Engineer: What surface does this nanobody cover on its target, a bacterial PTS EIIA type-2 domain-containing protein?

Target: MRLFSLIAEDLVLLDVKAGERNSALREMVTALKRAKKISKDKELYDKLLKRENEGSTAVGGGFAIPHAKHKGIKNPVVLVALSRRGVEFHAPDGKPVRFFFFVVSHPADPGLNLRILAAIAHLLRKSSALAERLAGAETARQVLDVIRQEEESLHEG

Starting nanobody: QVQLQESGGGLVQAGGSLRLSCTTSGRTSSVGAISWFRQAPGEEREFVGAILTFINETYYADSVKGRFTISRDNAKNTFYLQMNSLKTEDTAVYYCAAALKLSDSFLPSNYDYWGQGTQVTVSS

A model of the two together, with the target as the first chain:
Amino acid sequence: MRLFSLIAEDLVLLDVKAGERNSALREMVTALKRAKKISKDKELYDKLLKRENEGSTAVGGGFAIPHAKHKGIKNPVVLVALSRRGVEFHAPDGKPVRFFFFVVSHPADPGLNLRILAAIAHLLRKSSALAERLAGAETARQVLDVIRQEEESLHEG
Amino acid sequence: QVQLQESGGGLVQAGGSLRLSCTTSGRTSSVGAISWFRQAPGEEREFVGAILTFINETYYADSVKGRFTISRDNAKNTFYLQMNSLKTEDTAVYYCAAALKLSDSFLPSNYDYWGQGTQVTVSS
């Protein structure tokens, strides 16, 4: 499974305006609704907050992987969000988060959820240039191209 | 490179509880997942549960969901398996295992390092 194939251009949020966790998550959920991937946005938002309250999904290096299971989604989606100002997200390194991989999957397919999280983790651990290249992207297409190229170079190696 | 040591096994009556520990040492920062497996005599190793070390996301086999919980204490480099409402069919040698590279399944062949196991016996 290729992570890039789960991200469409309308699932890229180029600049999260909020500076704190809850408002940033609401912006991301709103972006999914605008892209017509969900209808019960309040329900999804509440599940996201519950998961984040169990422990931050920030993984250091400016990255976070907010995720939730939602019965209203048939096929998994990944939304990529960037933040120019940075979001206070309770990262273990104490730094703001600037890059988000937001994952929503159906609760009936936990193996697929694991595959998506594993693909993101592999990309984040193995791509030393990802943060710099994402910071330089100015369009949704450029964001997708960066992710595709970085993921492709991992499979070649 | 990564060493794993299980402890906390023993004899317990059905319905009881037991907590297993998996202490890790060596190059533990490279570990992507810690998992528990169990093996009864004459059986293959069976997945029990896993924790993804980078975001503390947990997964459980259907046979143990709601009864078993994985947690960690980073200060002690230790992962725990809390086993509640134990049944006689939970009797097995329990192993902790470490995978350096995450994969899309919890097959034993995906794990690079293994502990020596600890016996759990649940009496009726």

Analyst: It covers a helical face carrying the target's Leu114, Leu117, Ala118 and Ala121, with Val59 and Ile65 nearby. Around this hydrophobic patch lie Arg51, His67, Arg115 and Arg125. All structures and binding effects here are computed, not measured. Numbering is sequential along each chain, with no antibody scheme.

Engineer: Is binding gained or reduced with valine 31 to threonine in CDR1, plus serine 103 to arginine and aspartate 104 to glycine in CDR3?

Analyst: Neither; predicted binding is about unchanged, so the start remains the running best. The binder's Thr31 and Arg103 make no steady contact, and Gly104 gives up a salt bridge to the target's Arg115. That bridge seems dispensable in this combination.

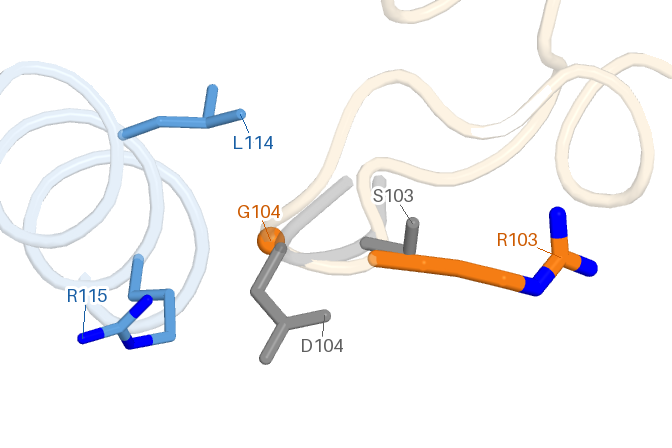
Aspartate 104 to glycine and serine 103 to arginine, with old side chains gray, new ones orange, and the target's Leu114 and Arg115 blue. Throughout, dashed lines are the polar contacts of just the one model drawn; a bond that most other predictions lack is treated as absent in the text.

Engineer: Do serine 30 to aspartate, phenylalanine 54 to valine and tyrosine 59 to lysine reduce the binder's hold?

Analyst: Yes, the predicted hold is reduced. Beforehand, Ser30 makes a backbone hydrogen bond with the target's Arg125, while Phe54 and Tyr59 in CDR2 cover hydrophobic surface. This design cannot be placed reliably on the target, and no single substitution can be blamed.

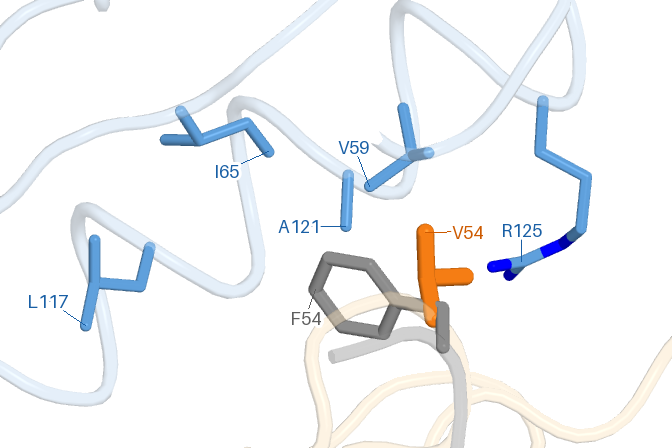
Phenylalanine 54 to valine, with the target's Val59, Ile65 and Ala121.

Engineer: Which direction does binding move with glycine 32 to histidine, phenylalanine 54 to arginine and tyrosine 59 to arginine?

Analyst: Sharply downward, in the prediction. Gly32 in CDR1 only grazes the target's Arg125, and the new binding arrangement is uncertain. Trading two aromatic rings for positive charges plausibly suits an arginine-rimmed hydrophobic patch poorly.

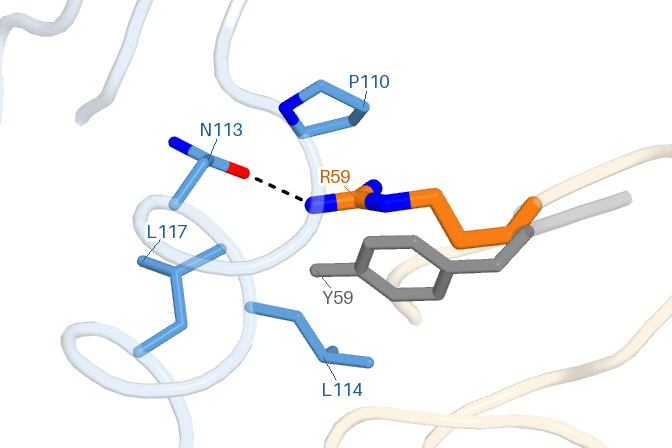
Tyrosine 59 to arginine, with the target's Pro110, Asn113 and Leu114.

Engineer: What happens to binding with phenylalanine 106 to methionine?

Analyst: Predicted binding decreases. The CDR3 ring rests on the target's Leu114, whereas methionine finds no lasting contact. A flexible chain may cover that leucine less well.

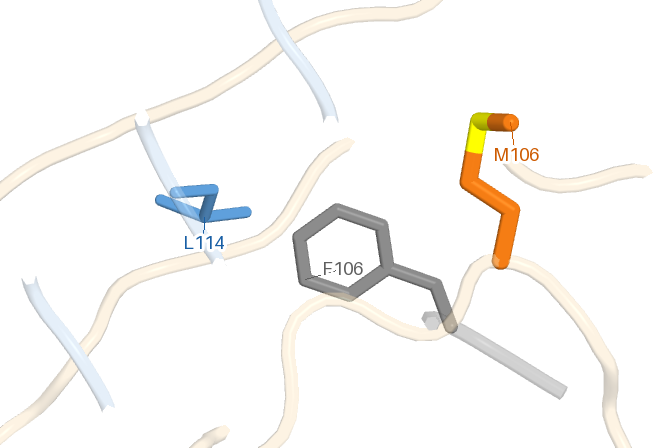
Phenylalanine 106 to methionine, with the target's Leu114.

Engineer: Does glutamate 57 to aspartate make a better or a worse binder?

Analyst: A better one, as modelled, and it becomes the running best. Either CDR2 acid forms a salt bridge with the target's Arg51 and a hydrogen bond with His67. Elsewhere, the binder's Asp104 gains contact with the target's Gly111, and Tyr59 loses its hydrogen bond to the target's Asn113. The contacts don't clearly explain the gain, though a shorter chain may be cheaper to immobilize.

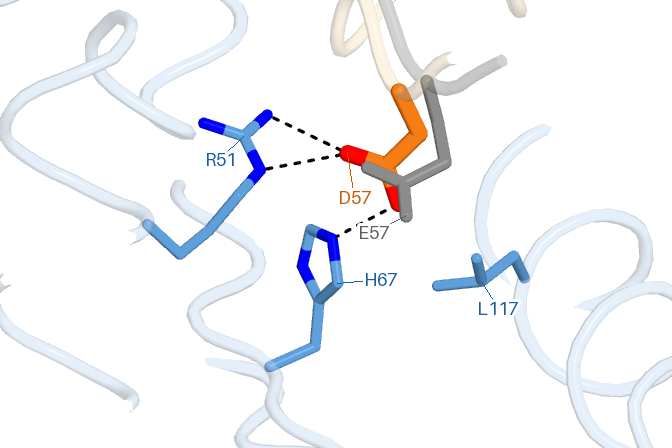
Glutamate 57 to aspartate, with the target's Arg51, His67 and Leu117.

Engineer: Can I use aspartate 104 to leucine without losing binding?

Analyst: No, binding is expected to drop. Leucine reaches the target's Pro110 and Leu114 but forfeits the Arg115 salt bridge, and the binder's Tyr59 and Phe106 both come off that Leu114. Since glycine was tolerated here in combination, disturbed neighbours may matter more than the missing charge.

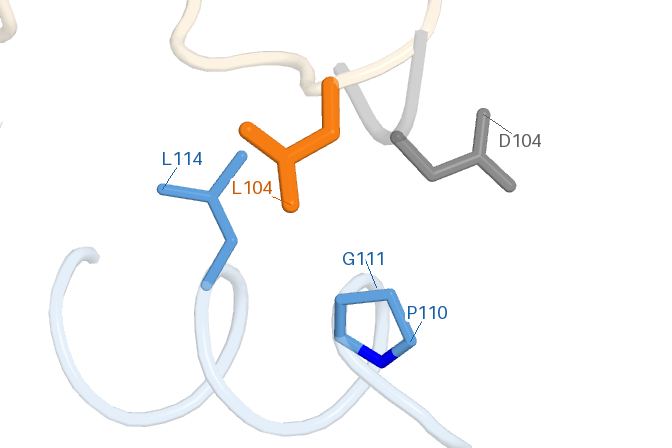
Aspartate 104 to leucine, with the old binder laid onto the new pose beside the target's Pro110, Gly111 and Leu114.

Engineer: Is binding gained or reduced with phenylalanine 54 to valine alone?

Analyst: Reduced, by prediction. The ring lies against the target's Ile65 and Ala121; valine keeps Ala121 but trades Ile65 for Val59. The binder's Ile55 takes up the lost contact, yet the smaller valine probably fills the space less fully.

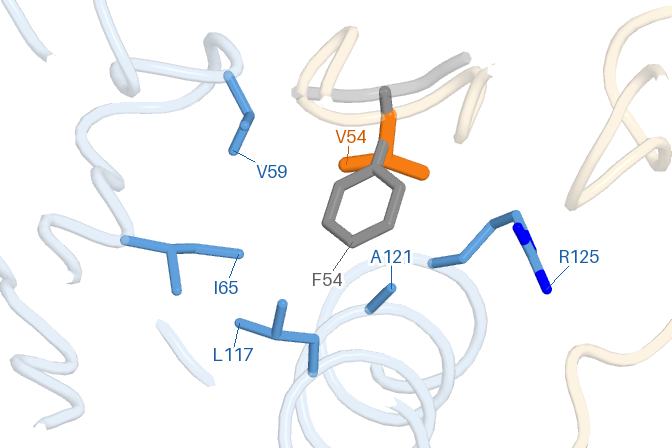
Phenylalanine 54 to valine, with the target's Val59, Ile65 and Ala121.

Engineer: Does glycine 32 to glutamine loosen the hold?

Analyst: No, the computed hold is about the same, and the running best stays. Glycine has no steady contact, and glutamine merely brushes the target's Ala118, Ala121, His122 and Arg125, apparently too lightly to matter.

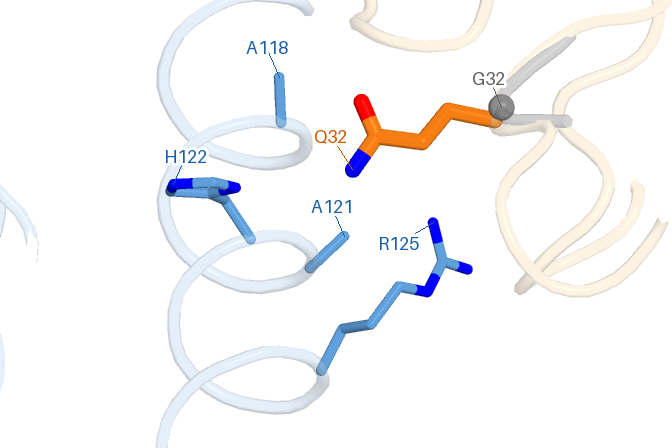
Glycine 32 to glutamine, with the target's Ala118, Ala121, His122 and Arg125.

Engineer: Which way does binding move when glycine 32 to glutamine comes with tyrosine 59 to alanine and serine 109 to glutamate?

Analyst: Upward, as predicted, and all three join the running best. The pose shifts: Gln32 hydrogen-bonds to the backbone of the target's Ala118, and Ala59 sits against the target's Pro110 as well as Leu114. The binder's Leu52, Phe54 and Lys101 gain the target's Leu117, Ala118 and His122 respectively, while Asp104 loses its salt bridge. Glu109 in CDR3 has no steady partner. Removing the bulky tyrosine may let the binder settle differently, but that substitution isn't isolated.

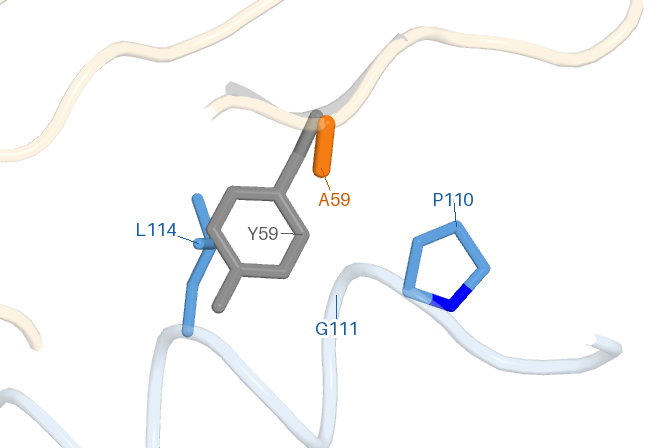
Tyrosine 59 to alanine, with the old binder laid onto the new pose beside the target's Pro110, Gly111 and Leu114.

Engineer: What happens with alanine 59 to lysine?

Analyst: Predicted binding decreases greatly. In place of alanine's nonpolar contacts, lysine puts a positive charge near the target's Lys69, suggesting repulsion. The pose shifts, and the binder's Gln32 and Leu52 leave the target's Ala118 and Leu117.

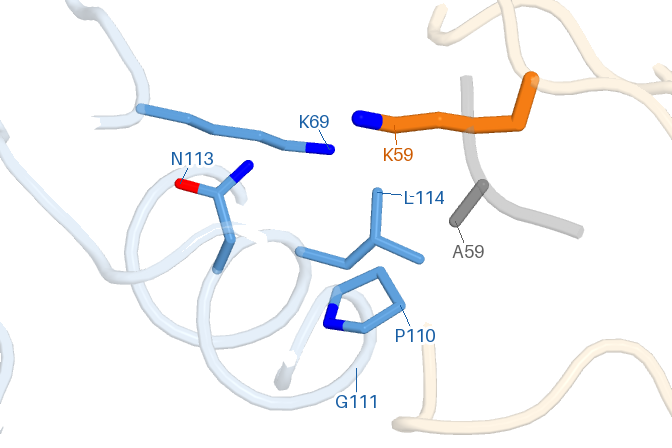
Alanine 59 to lysine, with the target's Lys69, Pro110 and Leu114.

Engineer: Is the binder better or worse with leucine 102 to lysine?

Analyst: Far worse, in the prediction. This CDR3 leucine lies against the target's Arg115 and Ala118, while lysine holds no contact, and the binder's Gln32 loses its hydrogen bond. A positive charge is probably unwelcome beside that arginine.

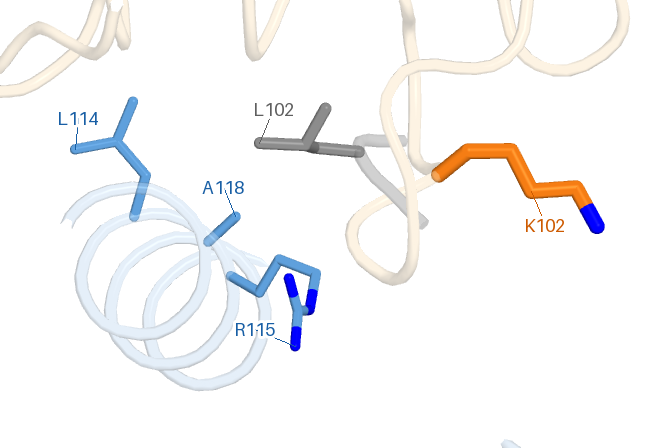
Leucine 102 to lysine, with the target's Leu114, Arg115 and Ala118.

Engineer: Can I combine glutamine 32 to glutamate, aspartate 57 to glutamate and alanine 59 to tyrosine without losing binding?

Analyst: No, expected binding drops steeply. In a shifted pose, Glu32 meets the target's Arg125 instead of Ala118; unlike glutamine, its side chain cannot donate a hydrogen bond to a backbone carbonyl. Glu57 keeps the same partners, and Tyr59 lacks alanine's contact with the target's Pro110. Their shares of the loss can't be separated.

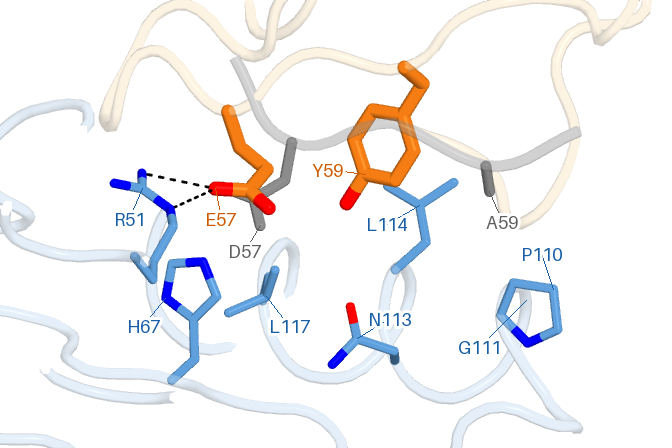
Aspartate 57 to glutamate and alanine 59 to tyrosine, with the target's Arg51, His67, Pro110 and Leu114.

Engineer: Is binding gained or reduced with isoleucine 55 to leucine?

Analyst: Gained, as computed, making this the running best. The CDR2 residue keeps its backbone hydrogen bond with the target's Arg51 and its contact with Leu117, but exchanges the target's Ile65 for Thr57 and Val59. Branching farther from the backbone may fit that target loop better.

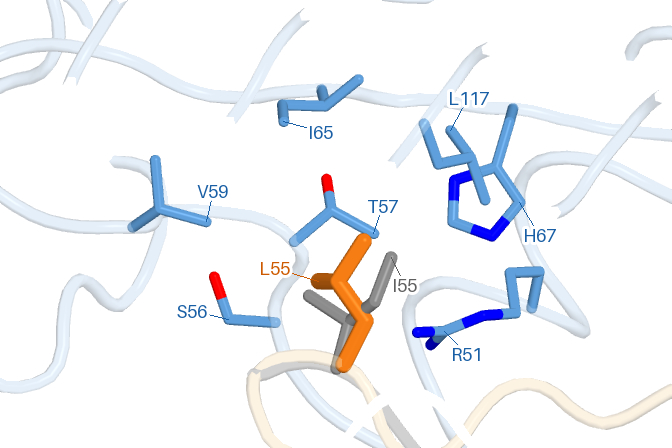
Isoleucine 55 to leucine, with the target's Arg51, Thr57, Val59, Ile65 and Leu117.

Engineer: Does aspartate 57 to threonine weaken the hold?

Analyst: Yes, the predicted hold is much weaker. Threonine hydrogen-bonds to the target's Arg51 and His67 but cannot form the salt bridge, so the negative charge appears important. The binder's Gln32, Lys101 and Leu102 also lose contacts along the target helix.

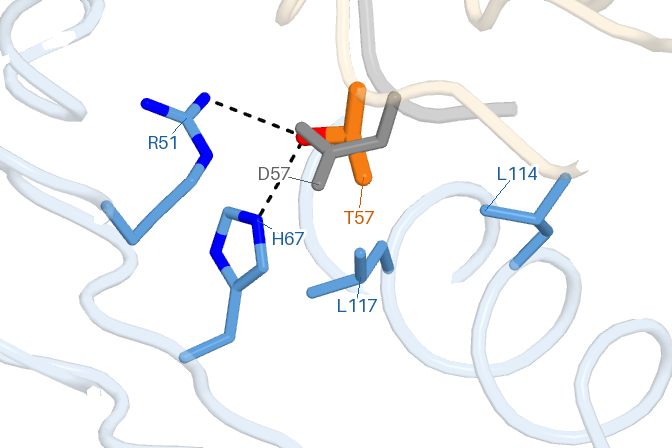
Aspartate 57 to threonine, with the target's Arg51, His67, Leu114 and Leu117.

Engineer: Where does binding go with serine 30 to threonine, leucine 102 to tyrosine and serine 103 to aspartate?

Analyst: Downward, as modelled. Tyr102 keeps leucine's contacts with the target's Leu114, Arg115 and Ala118 and adds a hydrogen bond to the Gly111 backbone, while Thr30 and Asp103 engage nothing steadily. The binder's Gln32 and Lys101 lose packing, and its Asp104 nears the target's like-charged Asp109. Any of these could contribute.

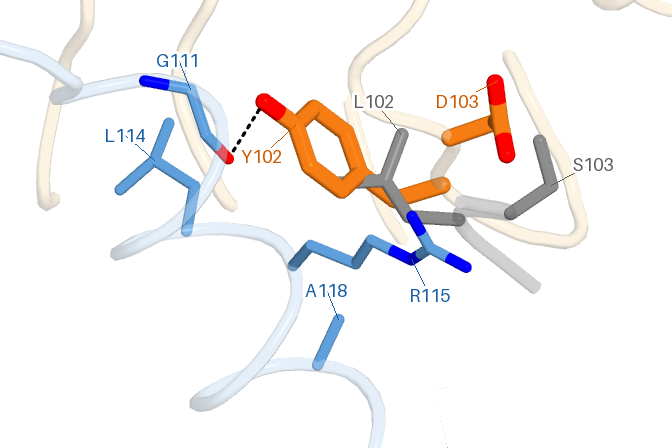
Leucine 102 to tyrosine and serine 103 to aspartate, with the target's Gly111, Leu114, Arg115 and Ala118.

Engineer: What happens with leucine 55 to isoleucine, alanine 59 to tyrosine and leucine 107 to lysine?

Analyst: Predicted binding decreases. Ile55 gives up the target's Thr57 and Val59, and Tyr59 misses the target's Pro110. Position 107 in CDR3 has no steady contact either way. This agrees with the earlier preference for Leu55, though all three substitutions may play a part.

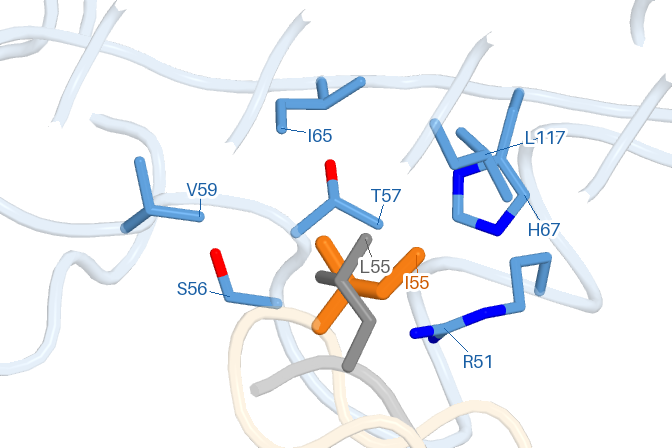
Leucine 55 to isoleucine, with the target's Thr57, Val59, His67 and Leu117.

Engineer: Does leucine 102 to tryptophan give a better or a worse binder?

Analyst: A far worse one, by prediction. Tryptophan touches the same target residues, Leu114, Arg115 and Ala118. The binder's Asp104 loses its hydrogen bonds with the target's Met1 and Arg115 but regains the salt bridge. Bulk may strain the loop, though the contacts don't explain so large a loss.

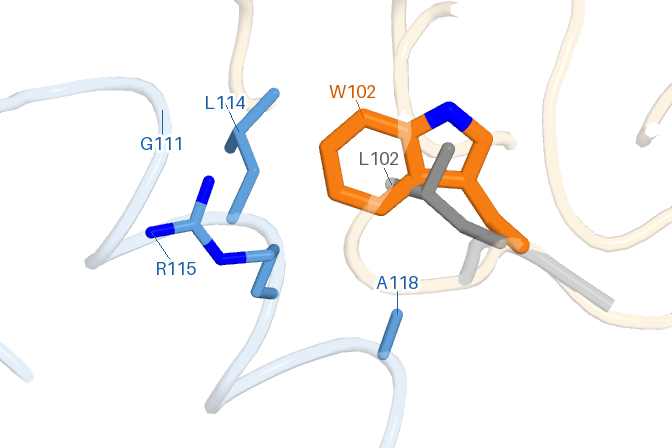
Leucine 102 to tryptophan, with the target's Leu114, Arg115 and Ala118.

Engineer: Which design is best overall?

Analyst: The one carrying glycine 32 to glutamine, isoleucine 55 to leucine, glutamate 57 to aspartate, tyrosine 59 to alanine and serine 109 to glutamate. It is predicted to bind far better than the start, with a confidently modelled interface.

Its sequence: QVQLQESGGGLVQAGGSLRLSCTTSGRTSSVQAISWFRQAPGEEREFVGAILTFLNDTAYADSVKGRFTISRDNAKNTFYLQMNSLKTEDTAVYYCAAALKLSDSFLPENYDYWGQGTQVTVSS

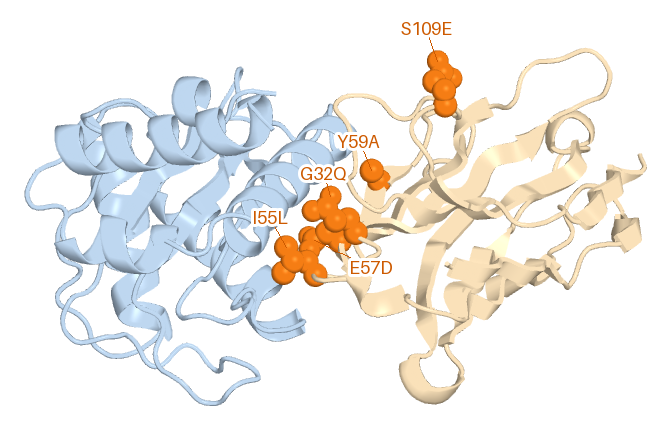
The whole final complex, with the target pale blue, the binder pale orange and side chains that differ from the start as orange spheres.

Engineer: What does this target want from a binder?

Analyst: The predictions favor hydrophobic cover for its helix, anchored by an acid. In CDR2, that means aspartate at 57 facing the target's Arg51 and His67, phenylalanine over valine at 54, and leucine over isoleucine at 55, with Leu52 alongside. In CDR3, they favor leucine at 102 and phenylalanine over methionine at 106. Small Ala59 and hydrogen-bonding Gln32 are favored as part of a combination with Glu109.

They disfavor positive charge at binder positions 59 and 102, large aromatics at 102, leucine at 104, and losing the charge at 57. A salt bridge to the target's Arg115 appears optional, and it does not rescue designs that lose their fit elsewhere.